Student: The target is a ubiquitin-like domain-containing protein from Solanum.

Target sequence: MDLFFYPTKGCSFAIEVGYFDTILEVKEKIQKYQGIPIPKQTLIFKGNILADDLNVHYSNILDRSHIQLVTDFEPNKNVVVKLDHQKIKLLLKMSTSTKSVILLKVDVTVSLRMVKEKIHEMKGIQVSKLILRANGLKLIDHYRLQDYGFSDNSEIDVSIRFDAIASPPTITTSSESSVNN

Starting minibinder: SDEEDLLEEVIAQLQAMIARGRAGRATAEDVRLLEIFVRIAQAAARHAKQLEPGSPENRRLRALVARIKSLANEFHLLAREQARRERRNGGN

Computed backbone of the complex, before any changes:
């Protein structure tokens, strides 16, 4: 969701925040994108100072809410765009008998589909046969690396789907034909 | 769908994390996973905004996101209380 911030000095700005972000996490985004140190940030919503450990959801903050930012630092708008292009090293752990590890340097905005395509380029494995897992989860193709919170040296387990598992149910077609015709 | 299956798995892991948190056994890994699961819910919420309002997929995703939101808040409070107790007791 988008929140609009009104600093005591400088121009207002908007930041996309997570629905479950804490106020501290919102302040971290303001520091990252606007250059204002967290200790210099006081966020006020509907006349109340927002405590760092509050959740945006619990604070009754809604999409497009207007938040006063009390600070003596001016926002730095030129930083916002470049912070979204961070490159990380992924450790791709191949779950083959060799247990090989592949290093892949990628932008965090890259999709899991693109990771599969790079594995295909490097190893010749069809994208449709690749299964990516991390953090106890099967990763889905259209999410981005940053949606999973991956950082430098994050590990992804790579396994290969067998065609025999995808074959038609033999019990429904083959067994009935051989038994009851 | 794959996205609904992912969110169901997130819910299952959050429920296990809450059980640990109620027993005072929340781990640093649980706290790290909370951030990841919240990011996943946010990605699902963005996708739901792009679907037809009131479509069956939109309703299912919104329901799963709402469930994750509730569980994430419950675990967050349990982990915060455990961290406070550990600081009072010398924080070993």
């Amino acid at each position: 969701m988008d929140l609009f911030f009104y600093p005591t000095k400088g121009c207002s700005f908007a930041i996309e925040v997570g629905y479950f972000d804490t106020i501290l996490e919102v302040k971290e985004k303001i520091q990252k994108y606007q250059g204002i140190p967290i200790p210099k940030q006081t966020l006020i919503f509907k006349g109340n100072i927002l405590a760092d450990d509050l959740n945006v959801h619990y604070s009754n903050i809604l999409d497009r809410s207007h938040i006063q930012l009390v600070t003596d630092f001016e926002p730095n708008k030129n930083v916002v765009v470049k912070l979204d292009h961070q490159k990380i090293k992924l450790l791709l752990k191949m779950s083959t008998s060799t247990k090989s590890v592949i290093l892949l340097k990628v932008d965090v905005t890259v999709s899991l589909r693109m990771v599969k395509e790079k594995i295909h380029e490097m190893k010749g494995i069809q994208v449709s046969k690749l299964i990516l897992r991390a953090n106890g989860l099967k990763l889905i193709d259209h999410y981005r690396l940053q949606d999973y919170g991956f950082s430098d040296n994050s590990e992804i387990d790579v396994s290969i789907r067998f065609d025999a598992i995808a074959s038609p149910p033999t019990i429904t077609t083959s067994s009935e034909s051989s038994v009851n015709n | 769908s794959d996205e609904e299956d992912l969110l169901e798995e997130v819910i299952a892991q959050l429920q296990a994390m809450i059980a640990r948190g109620r027993a005072g056994r929340a781990t640093a890994e649980d706290v790290r996973l909370l951030e990841i699961f919240v990011r996943i819910a946010q990605a699902a919420a963005r996708h739901a905004k792009q679907l037809e309002p009131g479509s069956p997929e939109n309703r299912r995703l919104r329901a799963l996101v709402a469930r994750i939101k509730s569980l994430a808040n419950e675990f967050h409070l349990l982990a915060r209380e455990q961290a406070r107790r550990e600081r009072r007791n010398g924080g070993n």

All structures and effects here come from computation, not from experiment.

What does H76N do to the binder?

Tutor: The predicted effect is neutral, so the starting design remains the incumbent, the best so far. On helix 3, H76 has no lasting partner, whereas asparagine rests against target Y19 and F20. The binder shifts and its R39 meets target Y58, but these added contacts bring no clear benefit.

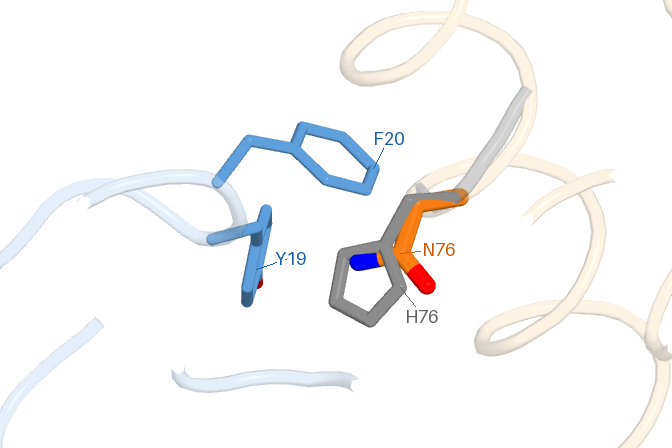
H76N, with the old side chain in gray, the new one in orange, and target Y19 and F20 in blue. In every panel, a dashed line is a polar contact in that particular model; the text counts only contacts that most of the models share.

Student: What about I36E, on helix 2?

Tutor: This design is predicted to bind far worse. I36 lies against target Y148, and with glutamate no reliable bound arrangement emerges. Burying a charge against that aromatic ring is probably costly.

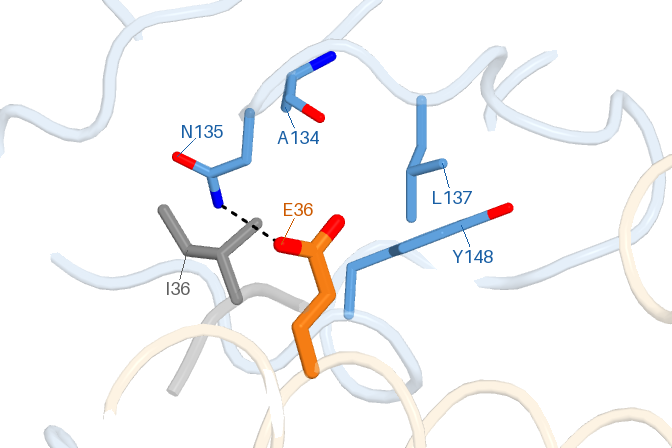
I36E with target A134, N135, L137 and Y148.

Student: And L6W, on helix 1?

Tutor: The predicted effect is strongly negative. L6 nestles among target L137, I140, Y143 and Y148, while the tryptophan design cannot be placed with confidence. Tryptophan is hydrophobic too, but its rigid rings are likely too bulky here.

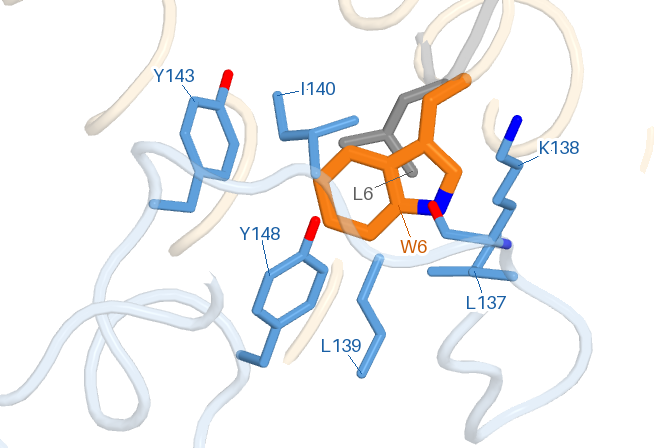
L6W with target L137, I140, Y143 and Y148.

Student: How does R80V compare?

Tutor: Predicted binding is about the same. Neither arginine nor valine keeps a contact with the target from this helix 3 position, so the charge seems dispensable.

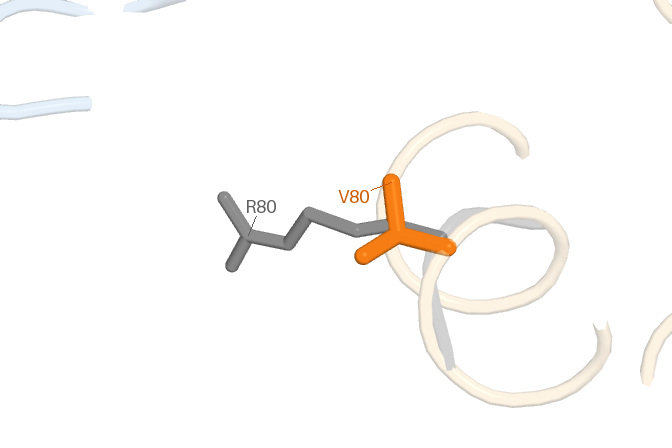
R80V, with no target residue near enough to draw.

Student: And R80I?

Tutor: Its predicted effect is also neutral. Like arginine, isoleucine finds no steady partner. The binder moves, bringing its A72 against target F20 while its Q13 loses a hydrogen bond to the backbone of target G136, changes that may offset each other.

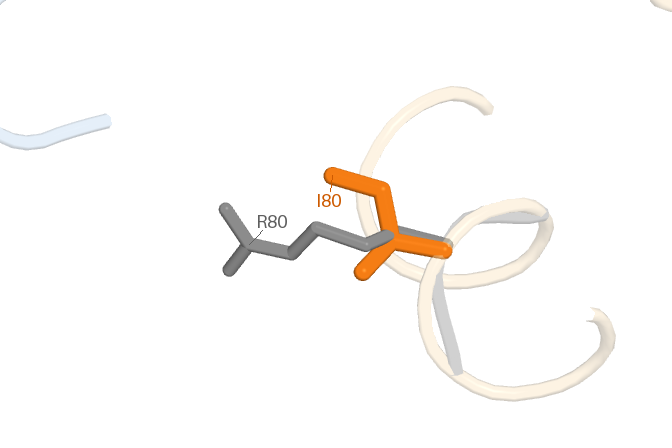
R80I, with no target residue in view.

Student: What happens with N73R?

Tutor: The predicted effect is positive, and this design becomes the incumbent. The binder settles differently, but neither residue at this helix 3 position holds a contact with the target, so the contacts do not explain the gain.

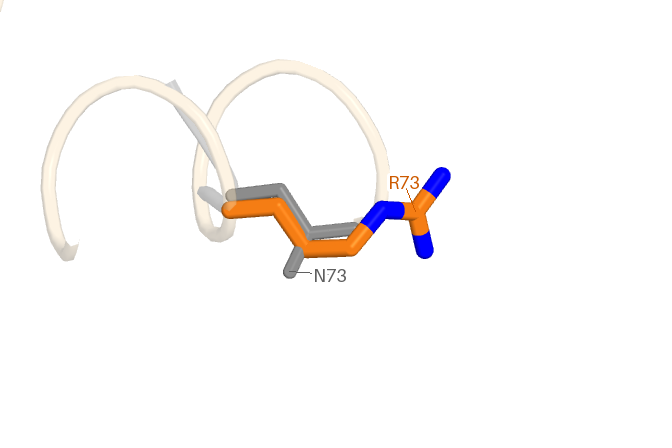
N73R, with no target residue close enough to show.

Student: What does L34Q do on that background?

Tutor: It leaves predicted binding about level and is not kept. On helix 2, L34 only grazes target Y19, while glutamine lies against target F20. As the binder shifts, its R73 reaches target Y58 and its H76 trades target Y19 for F20.

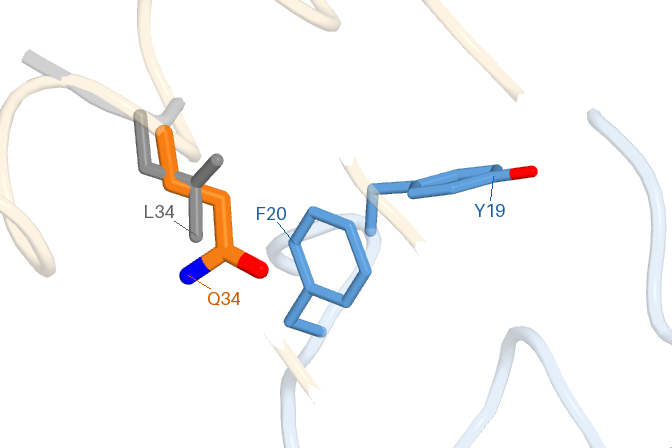
L34Q with target Y19 and F20.

Student: How about V38I?

Tutor: The predicted effect is neutral. In the incumbent, V38 on helix 2 has no persistent contact. The larger isoleucine reaches target F20 and H57, and binder R39 meets target D147, without a clear advantage.

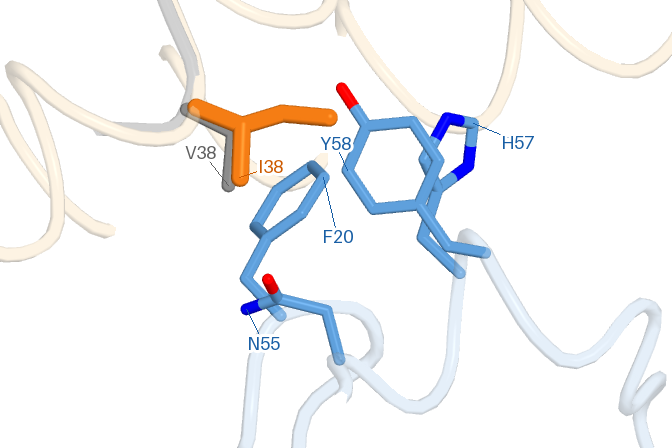
V38I with target F20, N55, H57 and Y58.

Student: And V38L?

Tutor: It is predicted to bind about as well, so valine stays. Leucine reaches target Y19 and F20. The repositioned binder sets L34 and H76 against target F20 and R73 against target Y58, but its R39 leaves target G149 and its H76 leaves target Y19. Extra contact around F20 seems to count for little.

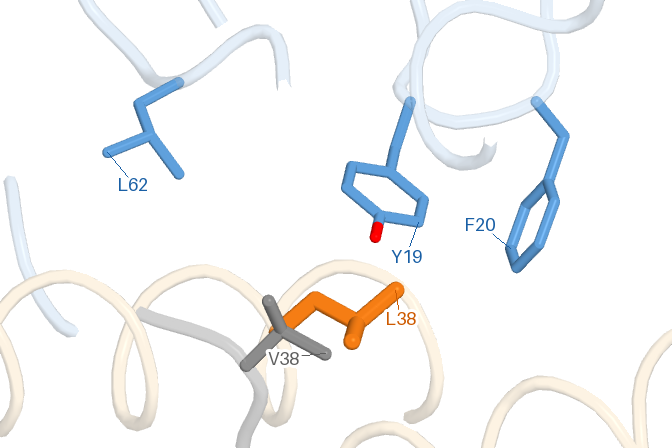
V38L with target Y19, F20 and L62.

Student: What comes of E9L?

Tutor: This design is predicted to bind worse. E9 on helix 1 leans on target L137, whereas leucine merely brushes it and G136. The binder shifts, its D2 reaching target K138 and its H47 hydrogen-bonding to target H142. However, binder L6, V10 and Q13 lose their respective contacts with target Y143, L137 and G136. The replacement may unseat helix 1, even though leucine looks a natural partner for L137.

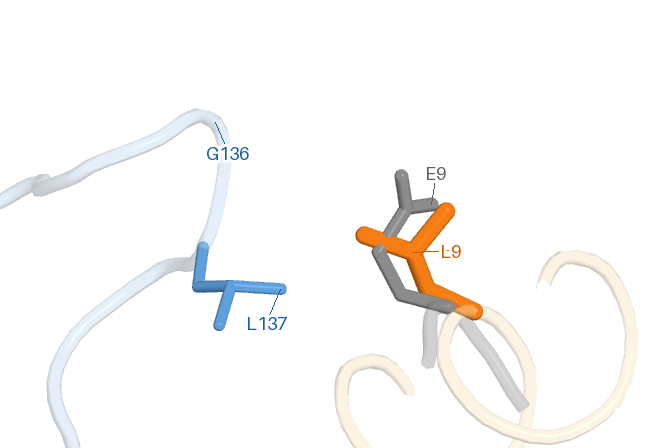
E9L with target G136 and L137.

Student: What is the effect of R39D?

Tutor: The predicted effect is strongly negative. From helix 2, R39 hydrogen-bonds to the backbone of target Q146 and rests on G149. With aspartate, no dependable complex is modelled. It is shorter, cannot donate that bond, and may be repelled by target D147.

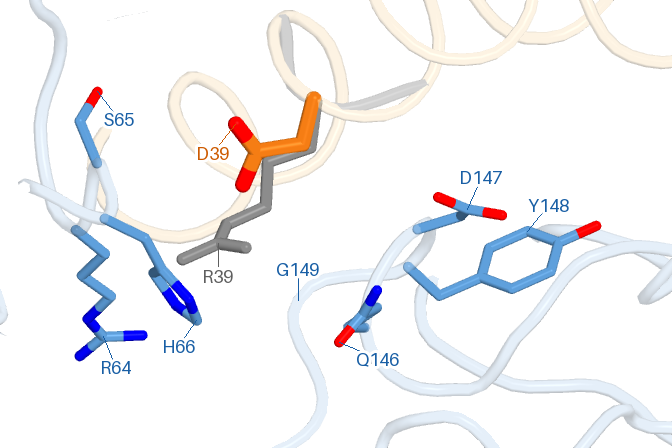
R39D with target Q146, D147, Y148 and G149.

Student: And A12R?

Tutor: It is predicted to bind better, and joins N73R in the incumbent. Neither alanine nor arginine at this helix 1 position steadily touches the target. The binder's placement changes, but no direct contact accounts for the improvement.

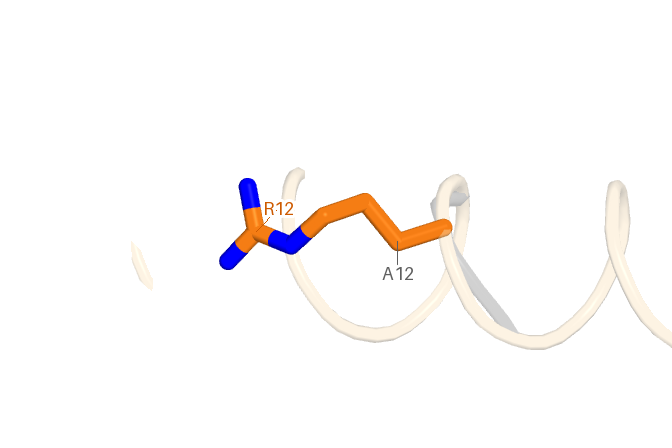
A12R, with no target residue near enough to draw.

Student: How does L6M fare?

Tutor: The predicted effect is positive, so the incumbent takes this replacement too. Methionine keeps leucine's contacts with target L137, I140 and Y143 but gives up Y148. Binder D2 gains a salt bridge to target K138, and binder Q13 moves its hydrogen bond from the backbone of target G136 to that of N135. Unlike tryptophan, a slender, flexible hydrophobic chain may let helix 1 settle more favorably.

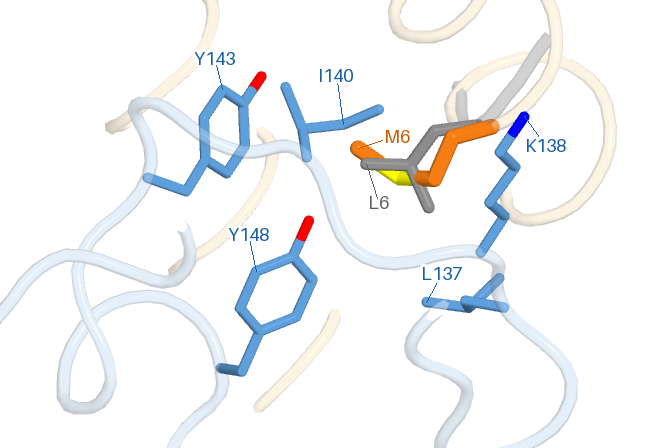
L6M with target L137, K138, I140, Y143 and Y148.

Student: What about I40R?

Tutor: That design is predicted to bind far worse. I40 on helix 2 sits against target Y148. Arginine retains that contact, adds target L137, and hydrogen-bonds to the backbone of target A134 and K138. The displaced binder also gains contacts through D2, E35 and I36, but its M6 loses target I140 and Y143, and its Q13 loses the bond to target N135. Fitting a long, charged chain into this hydrophobic patch probably costs more than the new bonds repay.

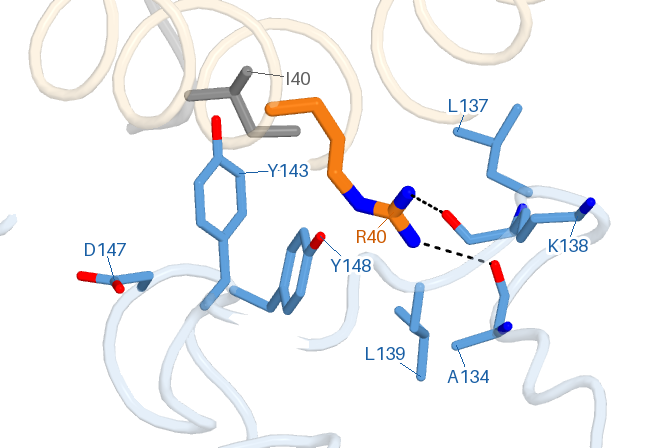
I40R with target A134, L137, K138 and Y148.

Student: What does R73Y do?

Tutor: Its predicted effect is negative. In the incumbent, R73 just skims target Y58, while tyrosine presses against both Y58 and F20. Binder E35, V38 and Q42 also gain contacts with target Y19, H57 and L62, respectively. These additions leave the decline unexplained.

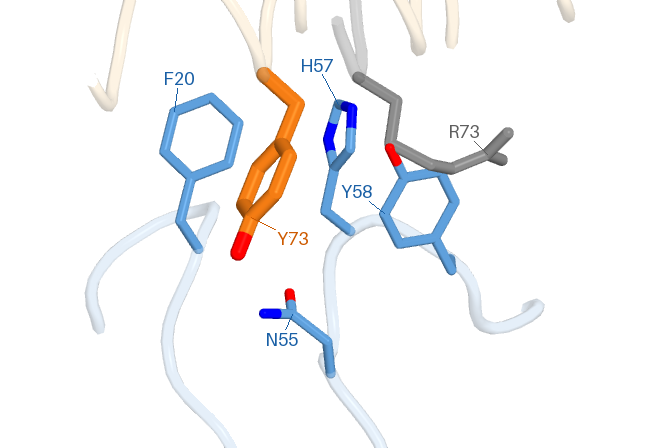
R73Y with target F20, N55, H57 and Y58.

Student: And V10W?

Tutor: It is predicted to bind much worse. V10 on helix 1 touches target L137, and the tryptophan design finds no convincing placement. There is probably too little room for so large a side chain.

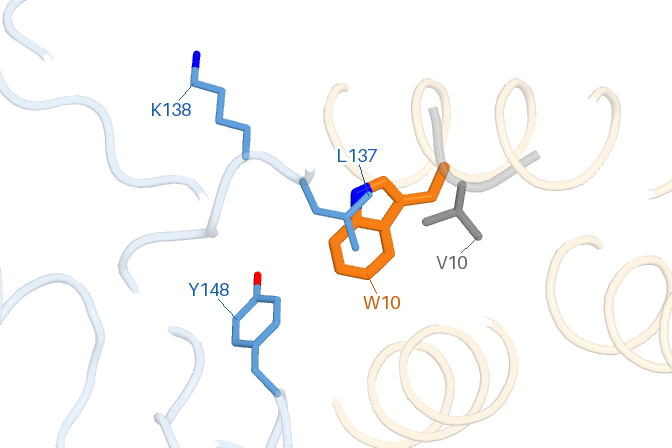
V10W with target L137, K138 and Y148.

Student: How does R73H compare?

Tutor: Predicted binding is essentially unchanged, so arginine stays. Histidine exchanges a faint touch on target Y58 for one on F20, and a shift brings binder H76 against target Y19. Arginine itself therefore seems unnecessary here.

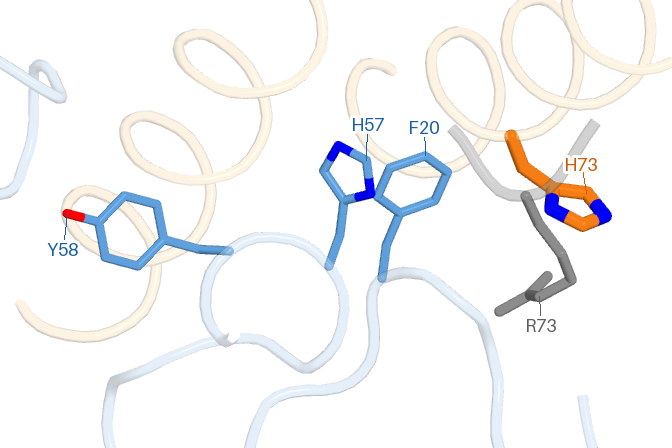
R73H with target F20, H57 and Y58.

Student: Which design is best overall?

Tutor: The one carrying L6M/A12R/N73R. It is predicted to bind far better than the start, and its interface is modelled with confidence.

Its sequence: SDEEDMLEEVIRQLQAMIARGRAGRATAEDVRLLEIFVRIAQAAARHAKQLEPGSPENRRLRALVARIKSLAREFHLLAREQARRERRNGGN

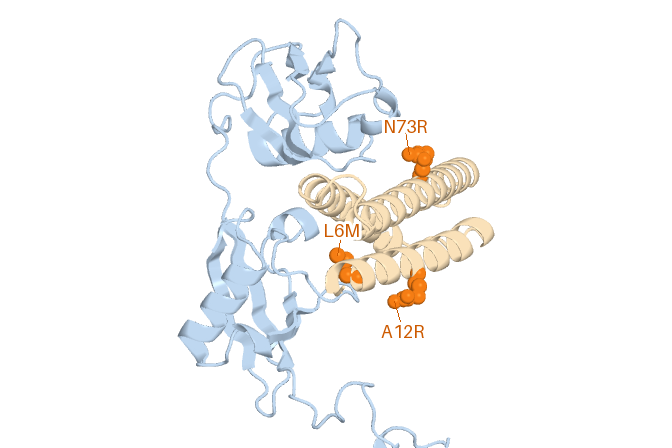
The whole final complex, with the target in pale blue, the binder in pale orange, and the L6M/A12R/N73R side chains as orange spheres.

Student: What does this target want from a binder?

Tutor: The predictions favor helices 1 and 2 covering the hydrophobic patch of target L137, I140, Y143 and Y148. On the binder, that means flexible methionine at 6, compact valine at 10 and isoleucine at 36 and 40, alongside F37 and A43.

Around that core, they favor keeping binder E9 beside target L137 and binder R39 within reach of the backbone of target Q146. The modelled interface also has salt bridges from binder D2 and R46 to target K138 and D147, and hydrogen bonds from binder E3 to target Y143 and from binder Q13 and R32 to target N135, though no replacement tests these. Arginine at binder position 12 and arginine or histidine at 73 are favored for unclear reasons.

The predictions argue against giving the binder tryptophan at 6 or 10, glutamate at 36, arginine at 40, aspartate at 39, leucine at 9 or tyrosine at 73. They favor keeping extra bulk and charge out of the core over adding contacts near target Y19, F20 and Y58.